Designing a minibinder against bacterial tRNA-specific adenosine deaminase

The target is a bacterial tRNA-specific adenosine deaminase, with this sequence: MKQFFMKLALEEAKKALETGDVPIGCVITYRGEVIAKDHNRVEEFSDPTAHAEILAISTAGRKIGVKNLRECEIYVTLEPCPMCAGAIALAGFKKLYFGAFNLKHGAVANRFFIAEEYKIPWEHIPCKECENLLKEFFKGVRKGEF

The starting binder has this sequence: SKAFYVRIARRFLAEARRDGESPAIIRAFEIDVRIFELRLRLAQARERGASPGEIAELERLLREAEAEDEAHEEEHGF

In silico complex, binder last:
Amino acid sequence: MKQFFMKLALEEAKKALETGDVPIGCVITYRGEVIAKDHNRVEEFSDPTAHAEILAISTAGRKIGVKNLRECEIYVTLEPCPMCAGAIALAGFKKLYFGAFNLKHGAVANRFFIAEEYKIPWEHIPCKECENLLKEFFKGVRKGEF
Amino acid sequence: SKAFYVRIARRFLAEARRDGESPAIIRAFEIDVRIFELRLRLAQARERGASPGEIAELERLLREAEAEDEAHEEEHGF
């Protein structure tokens, strides 16, 4: 199942390309069912906080009608930044999965260790397509915009 | 819908085979297809008022497939 949900997050990430957004996707599951999915919409919404994780968390909370998501799992194509890792931690997710490491801004396993600090279990699911999608995006837009 | 998940799972399996993914990755998608197909069959059986015996057999098969998924993830990490 992990590969299925990560690949679904990857397909969501590809939709961000339609608006010139960085191709990052997020899927939230509740008891093995997808309850929310979204992609980066920073450019689309002119909103620097419109990350895939933030949008998906907001939708999931409204859909299941609870303030915390402790029965939910979250799949993200890129290691969350500090903002999103903080949101994931405070939402209390059962587990976090990510496809690619974020060496510059990653807040789970690289620059900060927010998931560990808040006792959110996490796992890296190797996703070469997730890495390649980001690489190709930045070739087209000039590198360093992250 | 449960039929939607079956279609997506079958597509992912076909893509993994076409792209020459490892046997372990292909098997993970095969197990996913089996789980989603069983979930659909169980939902359909319940909707048509199938016998308790038919429902129990589908539930047993689904638990076996979910156990296989868990064992495969433990062995391979996915």

Every structure described here, and every gain, loss or neutral effect, is a computational estimate rather than a measurement.

1. What does p.Glu15Met do in the binder's first helix? The modelled interface deteriorates sharply relative to the parent, meaning the best design so far, here the starting one. Glu15 forms a salt bridge with the target's Lys7, despite lying near the like-charged target Glu11. Methionine cannot make that bridge, and the design has no reliable binding pose. The attraction to the lysine probably outweighs any repulsion from the glutamate.

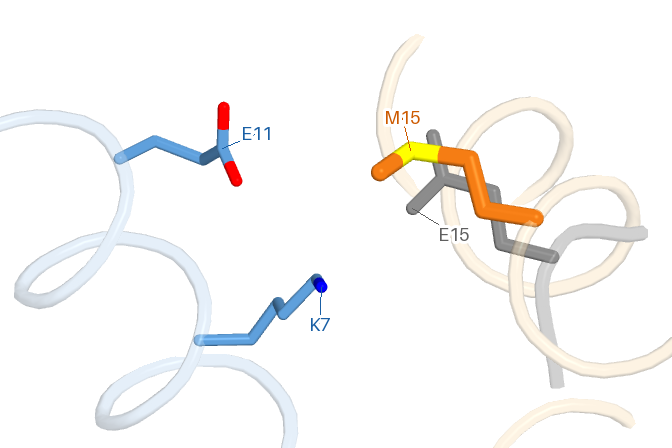
Close-up of p.Glu15Met beside target Lys7 and Glu11, with the old side chain gray, the new one orange and the target's residues blue. Here and below, any dashes link polar atoms that lie close in one sampled model; only those that persist from model to model count as bonds in the text.

2. How does the binder fare with p.Tyr5Asn and p.Phe12Trp in helix 1, plus p.Phe36Leu in helix 2? This set makes the modelled interface deteriorate severely. In the parent, all three aromatic rings lie against the target's Phe4. Binder Tyr5 also rests on target Val34 and hydrogen-bonds to its backbone, Phe12 reaches target Lys7, Leu8 and Glu11, and Phe36 meets target Met1. No trustworthy pose emerges afterward. Shrinking two side chains and enlarging another may spoil the fit, but their effects cannot be separated.

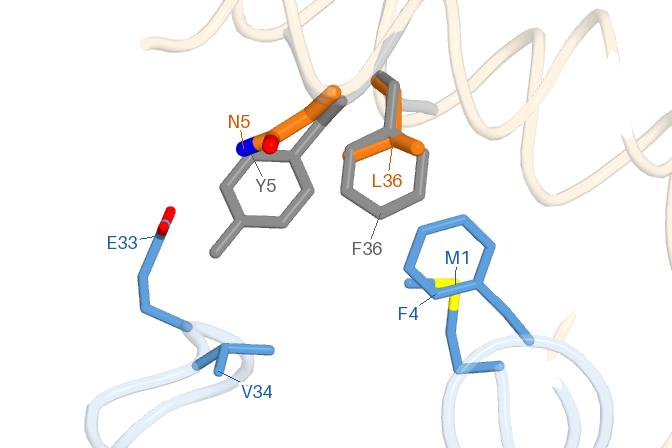
Close-up of p.Tyr5Asn and p.Phe36Leu near target Met1, Phe4, Glu33 and Val34, with the variant overlaid on the parent's pose.

3. What follows from p.Phe12Leu alone, in helix 1? The modelled interface deteriorates greatly. The binder's Phe12 spans the target's Phe4, Lys7, Leu8 and Glu11, and with leucine there the binder cannot be placed with confidence. Leucine is hydrophobic too, so oiliness alone seems insufficient. The size and flat shape of the phenyl ring probably suit this stretch of target helix.

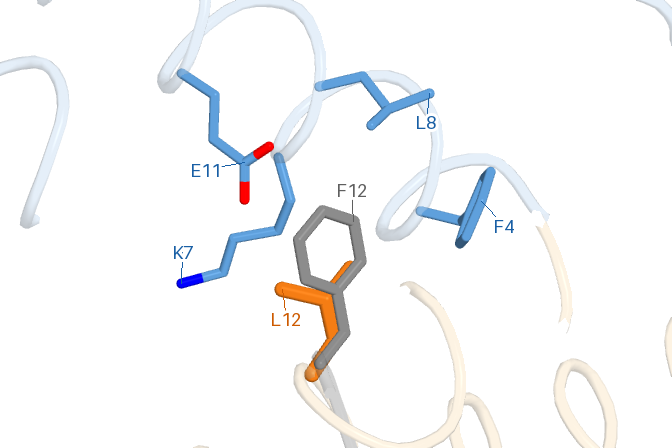
Close-up of p.Phe12Leu with target Phe4, Lys7, Leu8 and Glu11.

4. What is the effect of p.Phe36Ile in helix 2? The modelled interface is essentially unchanged, and the parent stays. Like phenylalanine, isoleucine nestles against the target's Met1 and Phe4, suggesting that a ring is optional here. Other contacts shift. Binder Lys2 gains a salt bridge with target Glu33 and binder Arg39 a hydrogen bond to the backbone of target Gly32, while binder Tyr5 loses its hydrogen bond to target Val34.

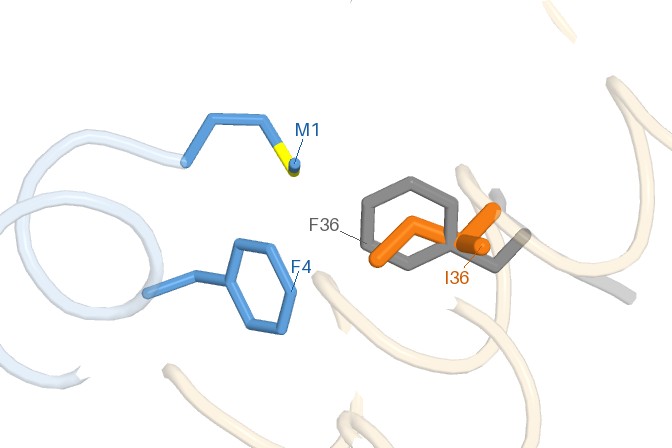
Close-up of p.Phe36Ile with target Met1 and Phe4.

5. What happens when p.Phe12Ile and p.Glu15Arg in helix 1 join p.Glu73Ile in helix 3? The modelled interface deteriorates heavily, leaving no dependable pose. Position 12 loses its ring, and position 15 turns positive where it had paired with the target's positive Lys7. Isoleucine also cannot supply the side-chain hydrogen bonding that Glu73 offers the backbone of target Met1 and Lys2. Any of these could contribute, and the first two positions have already proved sensitive alone.

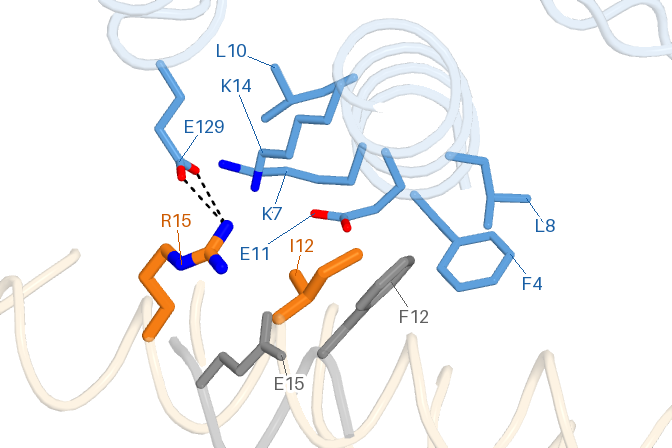
Close-up of p.Phe12Ile and p.Glu15Arg among target residues including Phe4, Lys7, Leu8 and Glu11.

6. How does p.Asp32Ala, in helix 2, compare with the parent? The modelled interface improves, and this design becomes the parent. Asp32 touches the target's Met1 and hydrogen-bonds to its backbone, whereas alanine only grazes target Met1 and Phe4. Binder Tyr5 also loses its hydrogen bond to target Val34. However, binder Ala28 now meets target Gln3, binder Phe29 reaches target Phe4, and binder Lys2 pairs with target Glu33. A small, uncharged side chain may let helix 2 settle more snugly.

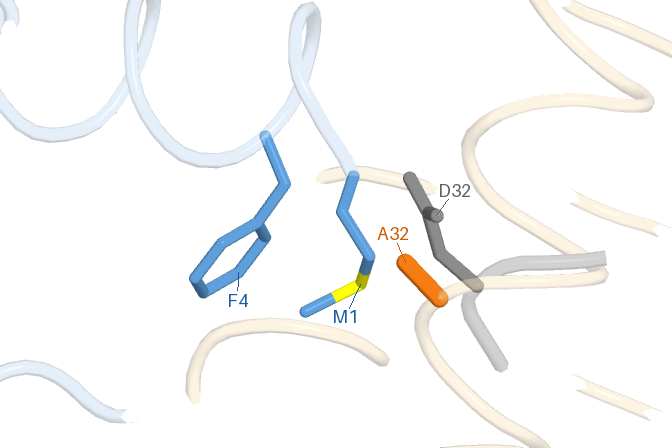
Close-up of p.Asp32Ala with target Met1 and Phe4.

7. What comes of combining p.Phe12Ile, p.Ile25Leu and p.Glu73Val, one in each helix? A steep decline follows: the modelled interface deteriorates and no pose is credible. In the parent, binder Ile25 leans on the target's Gln3, while binder Glu73 bonds to the backbone of target Met1 and Lys2 and forms a salt bridge with that lysine. Valine offers neither charge nor side-chain hydrogen bonds. Losing the central Phe12 ring might be enough to explain the result, so the other replacements cannot be judged individually.

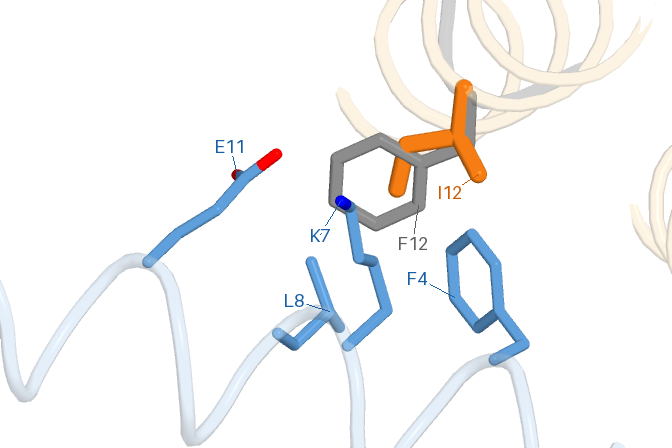
Close-up of p.Phe12Ile with target Phe4, Lys7, Leu8 and Glu11.

8. What about p.Ile8Asp in helix 1 with p.Phe78Leu at the binder's tail? With this pair the modelled interface improves, and both replacements carry forward. Ile8 touches the target's Phe4 and Leu8, while aspartate keeps only the Phe4 contact. Leu78 rests on target Gln3 as phenylalanine did. Binder Tyr5 regains its hydrogen bond to target Val34, but binder Phe29 leaves target Phe4. These contacts do not explain the gain, and neither replacement can claim it alone.

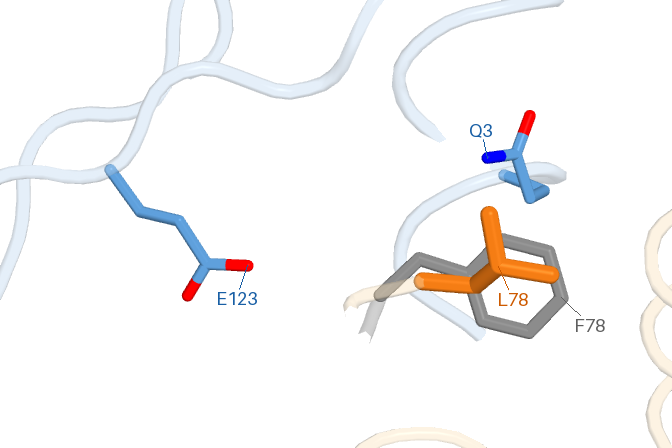
Close-up of p.Phe78Leu with target Gln3 and Glu123.

9. Where do p.Ile25Lys, p.Phe36Thr and p.Ala43Ser, all in helix 2, leave the design? The modelled interface holds roughly level, so the parent is kept. Position 25, which has no steady target contact in this parent, now brushes the target's Gln3, and position 43 makes no lasting contact either way. Thr36 keeps target Phe4 but gives up target Met1. Binder Tyr5 and Asp8 pick up target Leu8, while losing their hydrogen bond to target Val34 and contact with target Phe4, respectively. The gains and losses may simply balance.

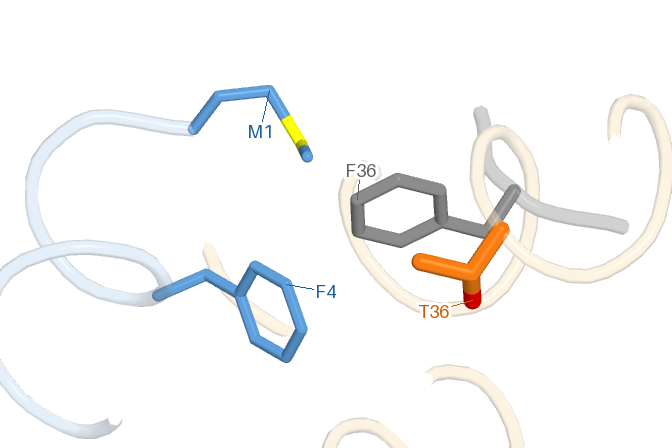
Close-up of p.Phe36Thr with target Met1 and Phe4.

10. How do p.Asp8Gly and p.Phe12Tyr work together in helix 1? The modelled interface deteriorates substantially. Tyrosine keeps the phenylalanine's contacts and adds a hydrogen bond to the target's Glu11, but Gly8 only skims target Phe4, where aspartate had packed. Binder Phe29 loses target Lys7, and binder Glu73 loses its bond to the backbone of target Lys2. Glycine may loosen the helix, or the added hydroxyl may shift the binder. Either way, a new hydrogen bond does not guarantee a better design.

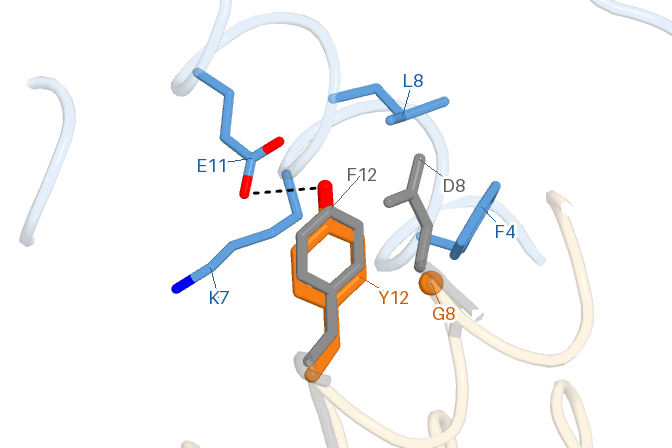
Close-up of p.Phe12Tyr and p.Asp8Gly with target Phe4, Lys7, Leu8 and Glu11.

11. What results from p.Lys2Ala and p.Phe4Met in the binder's helix 1, alongside p.Phe36Thr in helix 2? Here the modelled interface improves, giving a new parent. Ala2 gives up the salt bridge to the target's Glu33, and Met4 lightly touches target Lys37, where the binder's phenylalanine had no steady partner. Thr36 again keeps target Phe4 without target Met1. Binder Tyr5 and Asp8 gain target Leu8, and binder Ile25 meets target Gln3. Better packing may outweigh the lost bridge, though the credit belongs to the set.

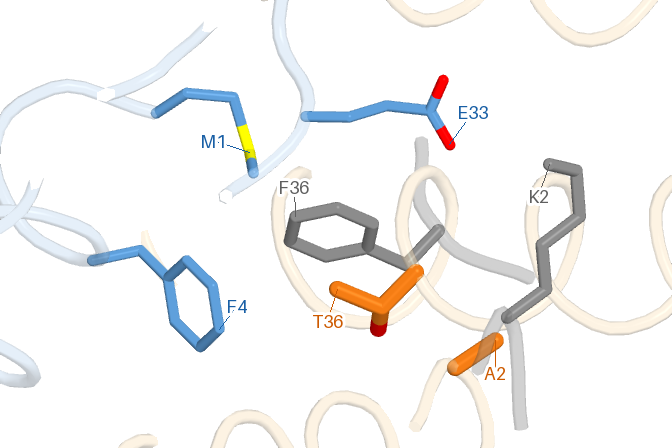
Close-up of p.Phe36Thr and p.Lys2Ala with target Met1, Phe4 and Glu33.

12. How does the design respond to p.Ala32Leu and p.Ile35Asn in helix 2, with p.Glu73Arg in helix 3? The modelled interface deteriorates drastically, and the pose becomes uncertain. In the parent, Ala32 sits against the target's Phe4 and Ile35 against its Met1. Leucine may crowd the first site, while asparagine makes the second polar. Arginine also puts positive charge where Glu73 had bonded to the backbone of target Met1 and Lys2, near that lysine's own positive charge. Which matters most is unresolved.

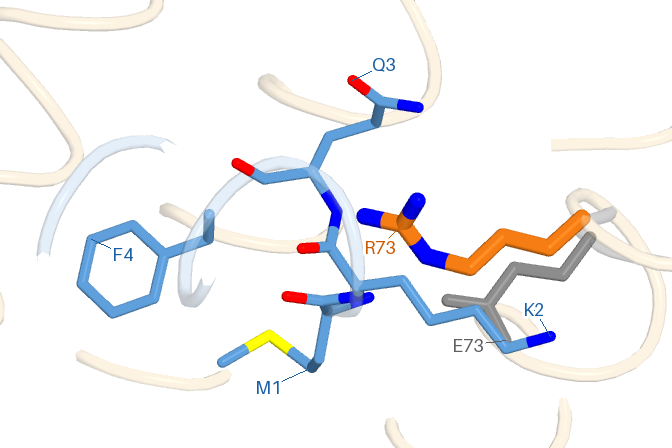
Close-up of p.Glu73Arg near target Met1, Lys2, Gln3 and Phe4, with the variant overlaid on the parent's pose.

13. What do p.Ala9Val and p.Phe12Asp bring to helix 1? Together they make the modelled interface deteriorate by a wide margin, with no convincing pose. Binder Ala9 and Phe12 both press against the target's Phe4. Valine adds branched bulk there, while aspartate replaces a ring with a short, charged group beside target Leu8 and Glu11. Since even leucine fares poorly at position 12, aspartate is the likelier cause, although valine is untested alone.

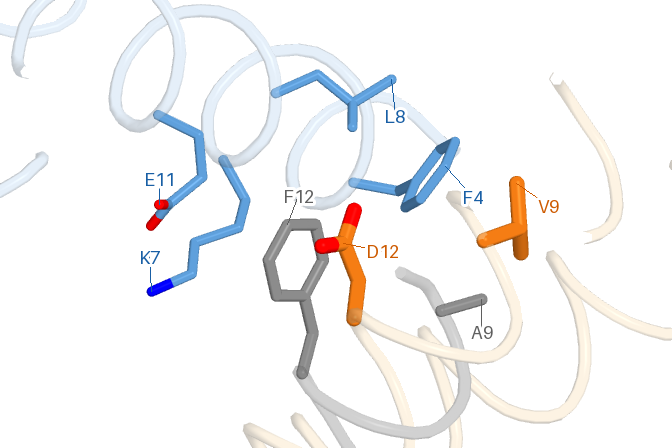
Close-up of p.Phe12Asp and p.Ala9Val with target Phe4, Lys7, Leu8 and Glu11.

14. What happens with an aromatic residue in each helix, through p.Ala9Tyr, p.Ala32Trp and p.Glu73Tyr? Compared with the parent, the modelled interface deteriorates severely. The two binder alanines lie directly against the target's Phe4, and large rings may find no room there. Tyrosine at 73 also removes the carboxylate that bonds to the backbone of target Met1 and Lys2. Without a reliable pose, crowding and lost hydrogen bonds remain only plausible explanations.

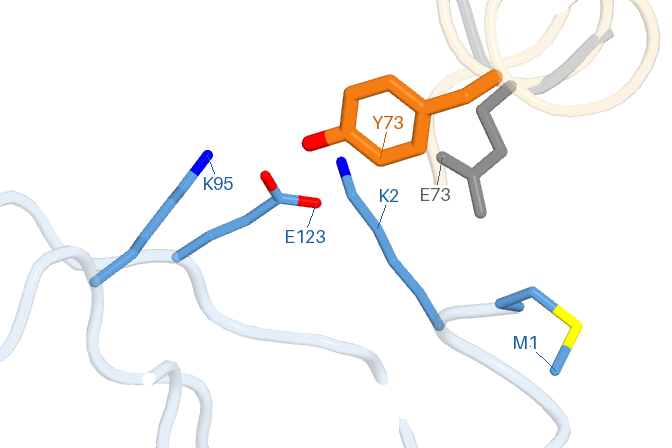
Close-up of p.Glu73Tyr near target Met1, Lys2, Lys95 and Glu123, with the variant overlaid on the parent's pose.

15. What is the outcome of p.Arg27Lys and p.Ala32Asp in helix 2, with p.Leu78Phe at the tail? The modelled interface deteriorates greatly. Position 27 makes no steady target contact before or after, and position 78 keeps a backbone hydrogen bond to the target's Lys2. Asp32 restores the bond to target Met1 and touches target Phe4. Yet binder Tyr5 and Asp8 lose target Leu8, and binder Ile25 loses target Gln3. This fits the earlier preference for alanine at 32, without isolating it.

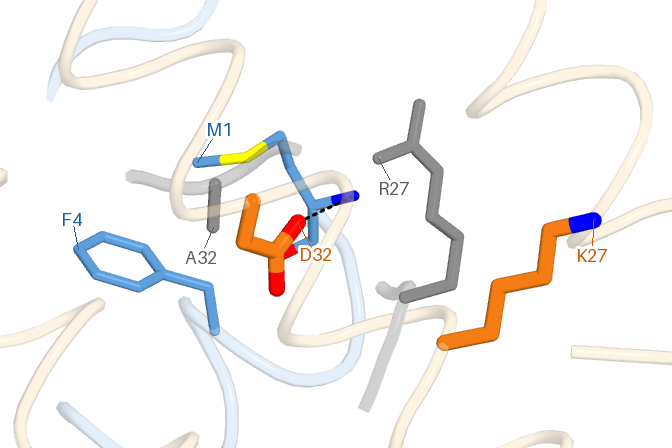
Close-up of p.Ala32Asp and p.Arg27Lys with target Met1 and Phe4.

16. How does p.Ala43Ser in helix 2 fare with p.Asp69Ser and p.Glu75Lys in helix 3? The modelled interface improves, and all three replacements are kept. Positions 43 and 75 have no steady target partner before or after. Ser69 retains the aspartate's hydrogen bond to the backbone of the target's Met1 but no longer packs against that residue. Binder Glu73 now touches target Met1 and also bonds to the backbone of target Gln3, while binder Ala28 meets Gln3. The smaller serine may make room for Glu73, though it is not tested alone.

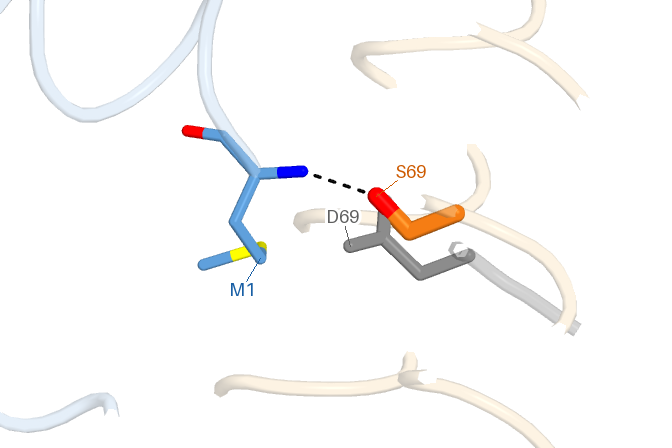
Close-up of p.Asp69Ser with target Met1.

Design 16 is the best overall, with a confidently modelled interface that improves greatly on the starting one. Its sequence is: SAAMYVRDARRFLAEARRDGESPAIIRAFEIAVRITELRLRLSQARERGASPGEIAELERLLREAEAESEAHEEKHGL

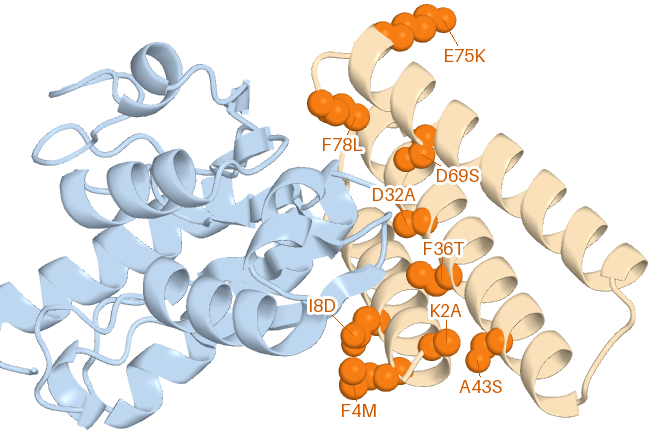
The whole final complex, with the target pale blue, the binder pale orange and side chains that differ from the start shown as orange spheres.

The predictions favor a binder that surrounds the target's Phe4 and grips the start of its chain. Phenylalanine at binder position 12 is central, covering target Phe4, Lys7, Leu8 and Glu11. Tyr5 and Phe29 extend the aromatic packing, alanines at 9 and 32 fit closely against target Phe4, and position 36 can be as small as threonine. Charges around this patch complement the target: binder Glu15 pairs with target Lys7, Arg11 with target Glu11, and Arg39 with target Glu33. Binder Ser69 and Glu73 supply hydrogen bonds to the backbone of the target's first residues.

The predictions most clearly disfavor losing the ring at 12 or the acid at 15, and they prefer alanine to aspartate at 32. Bulk at 9 or 32, tyrosine or tryptophan at 12, and replacements of Glu73 also look worth avoiding, although that evidence comes only from combined replacements.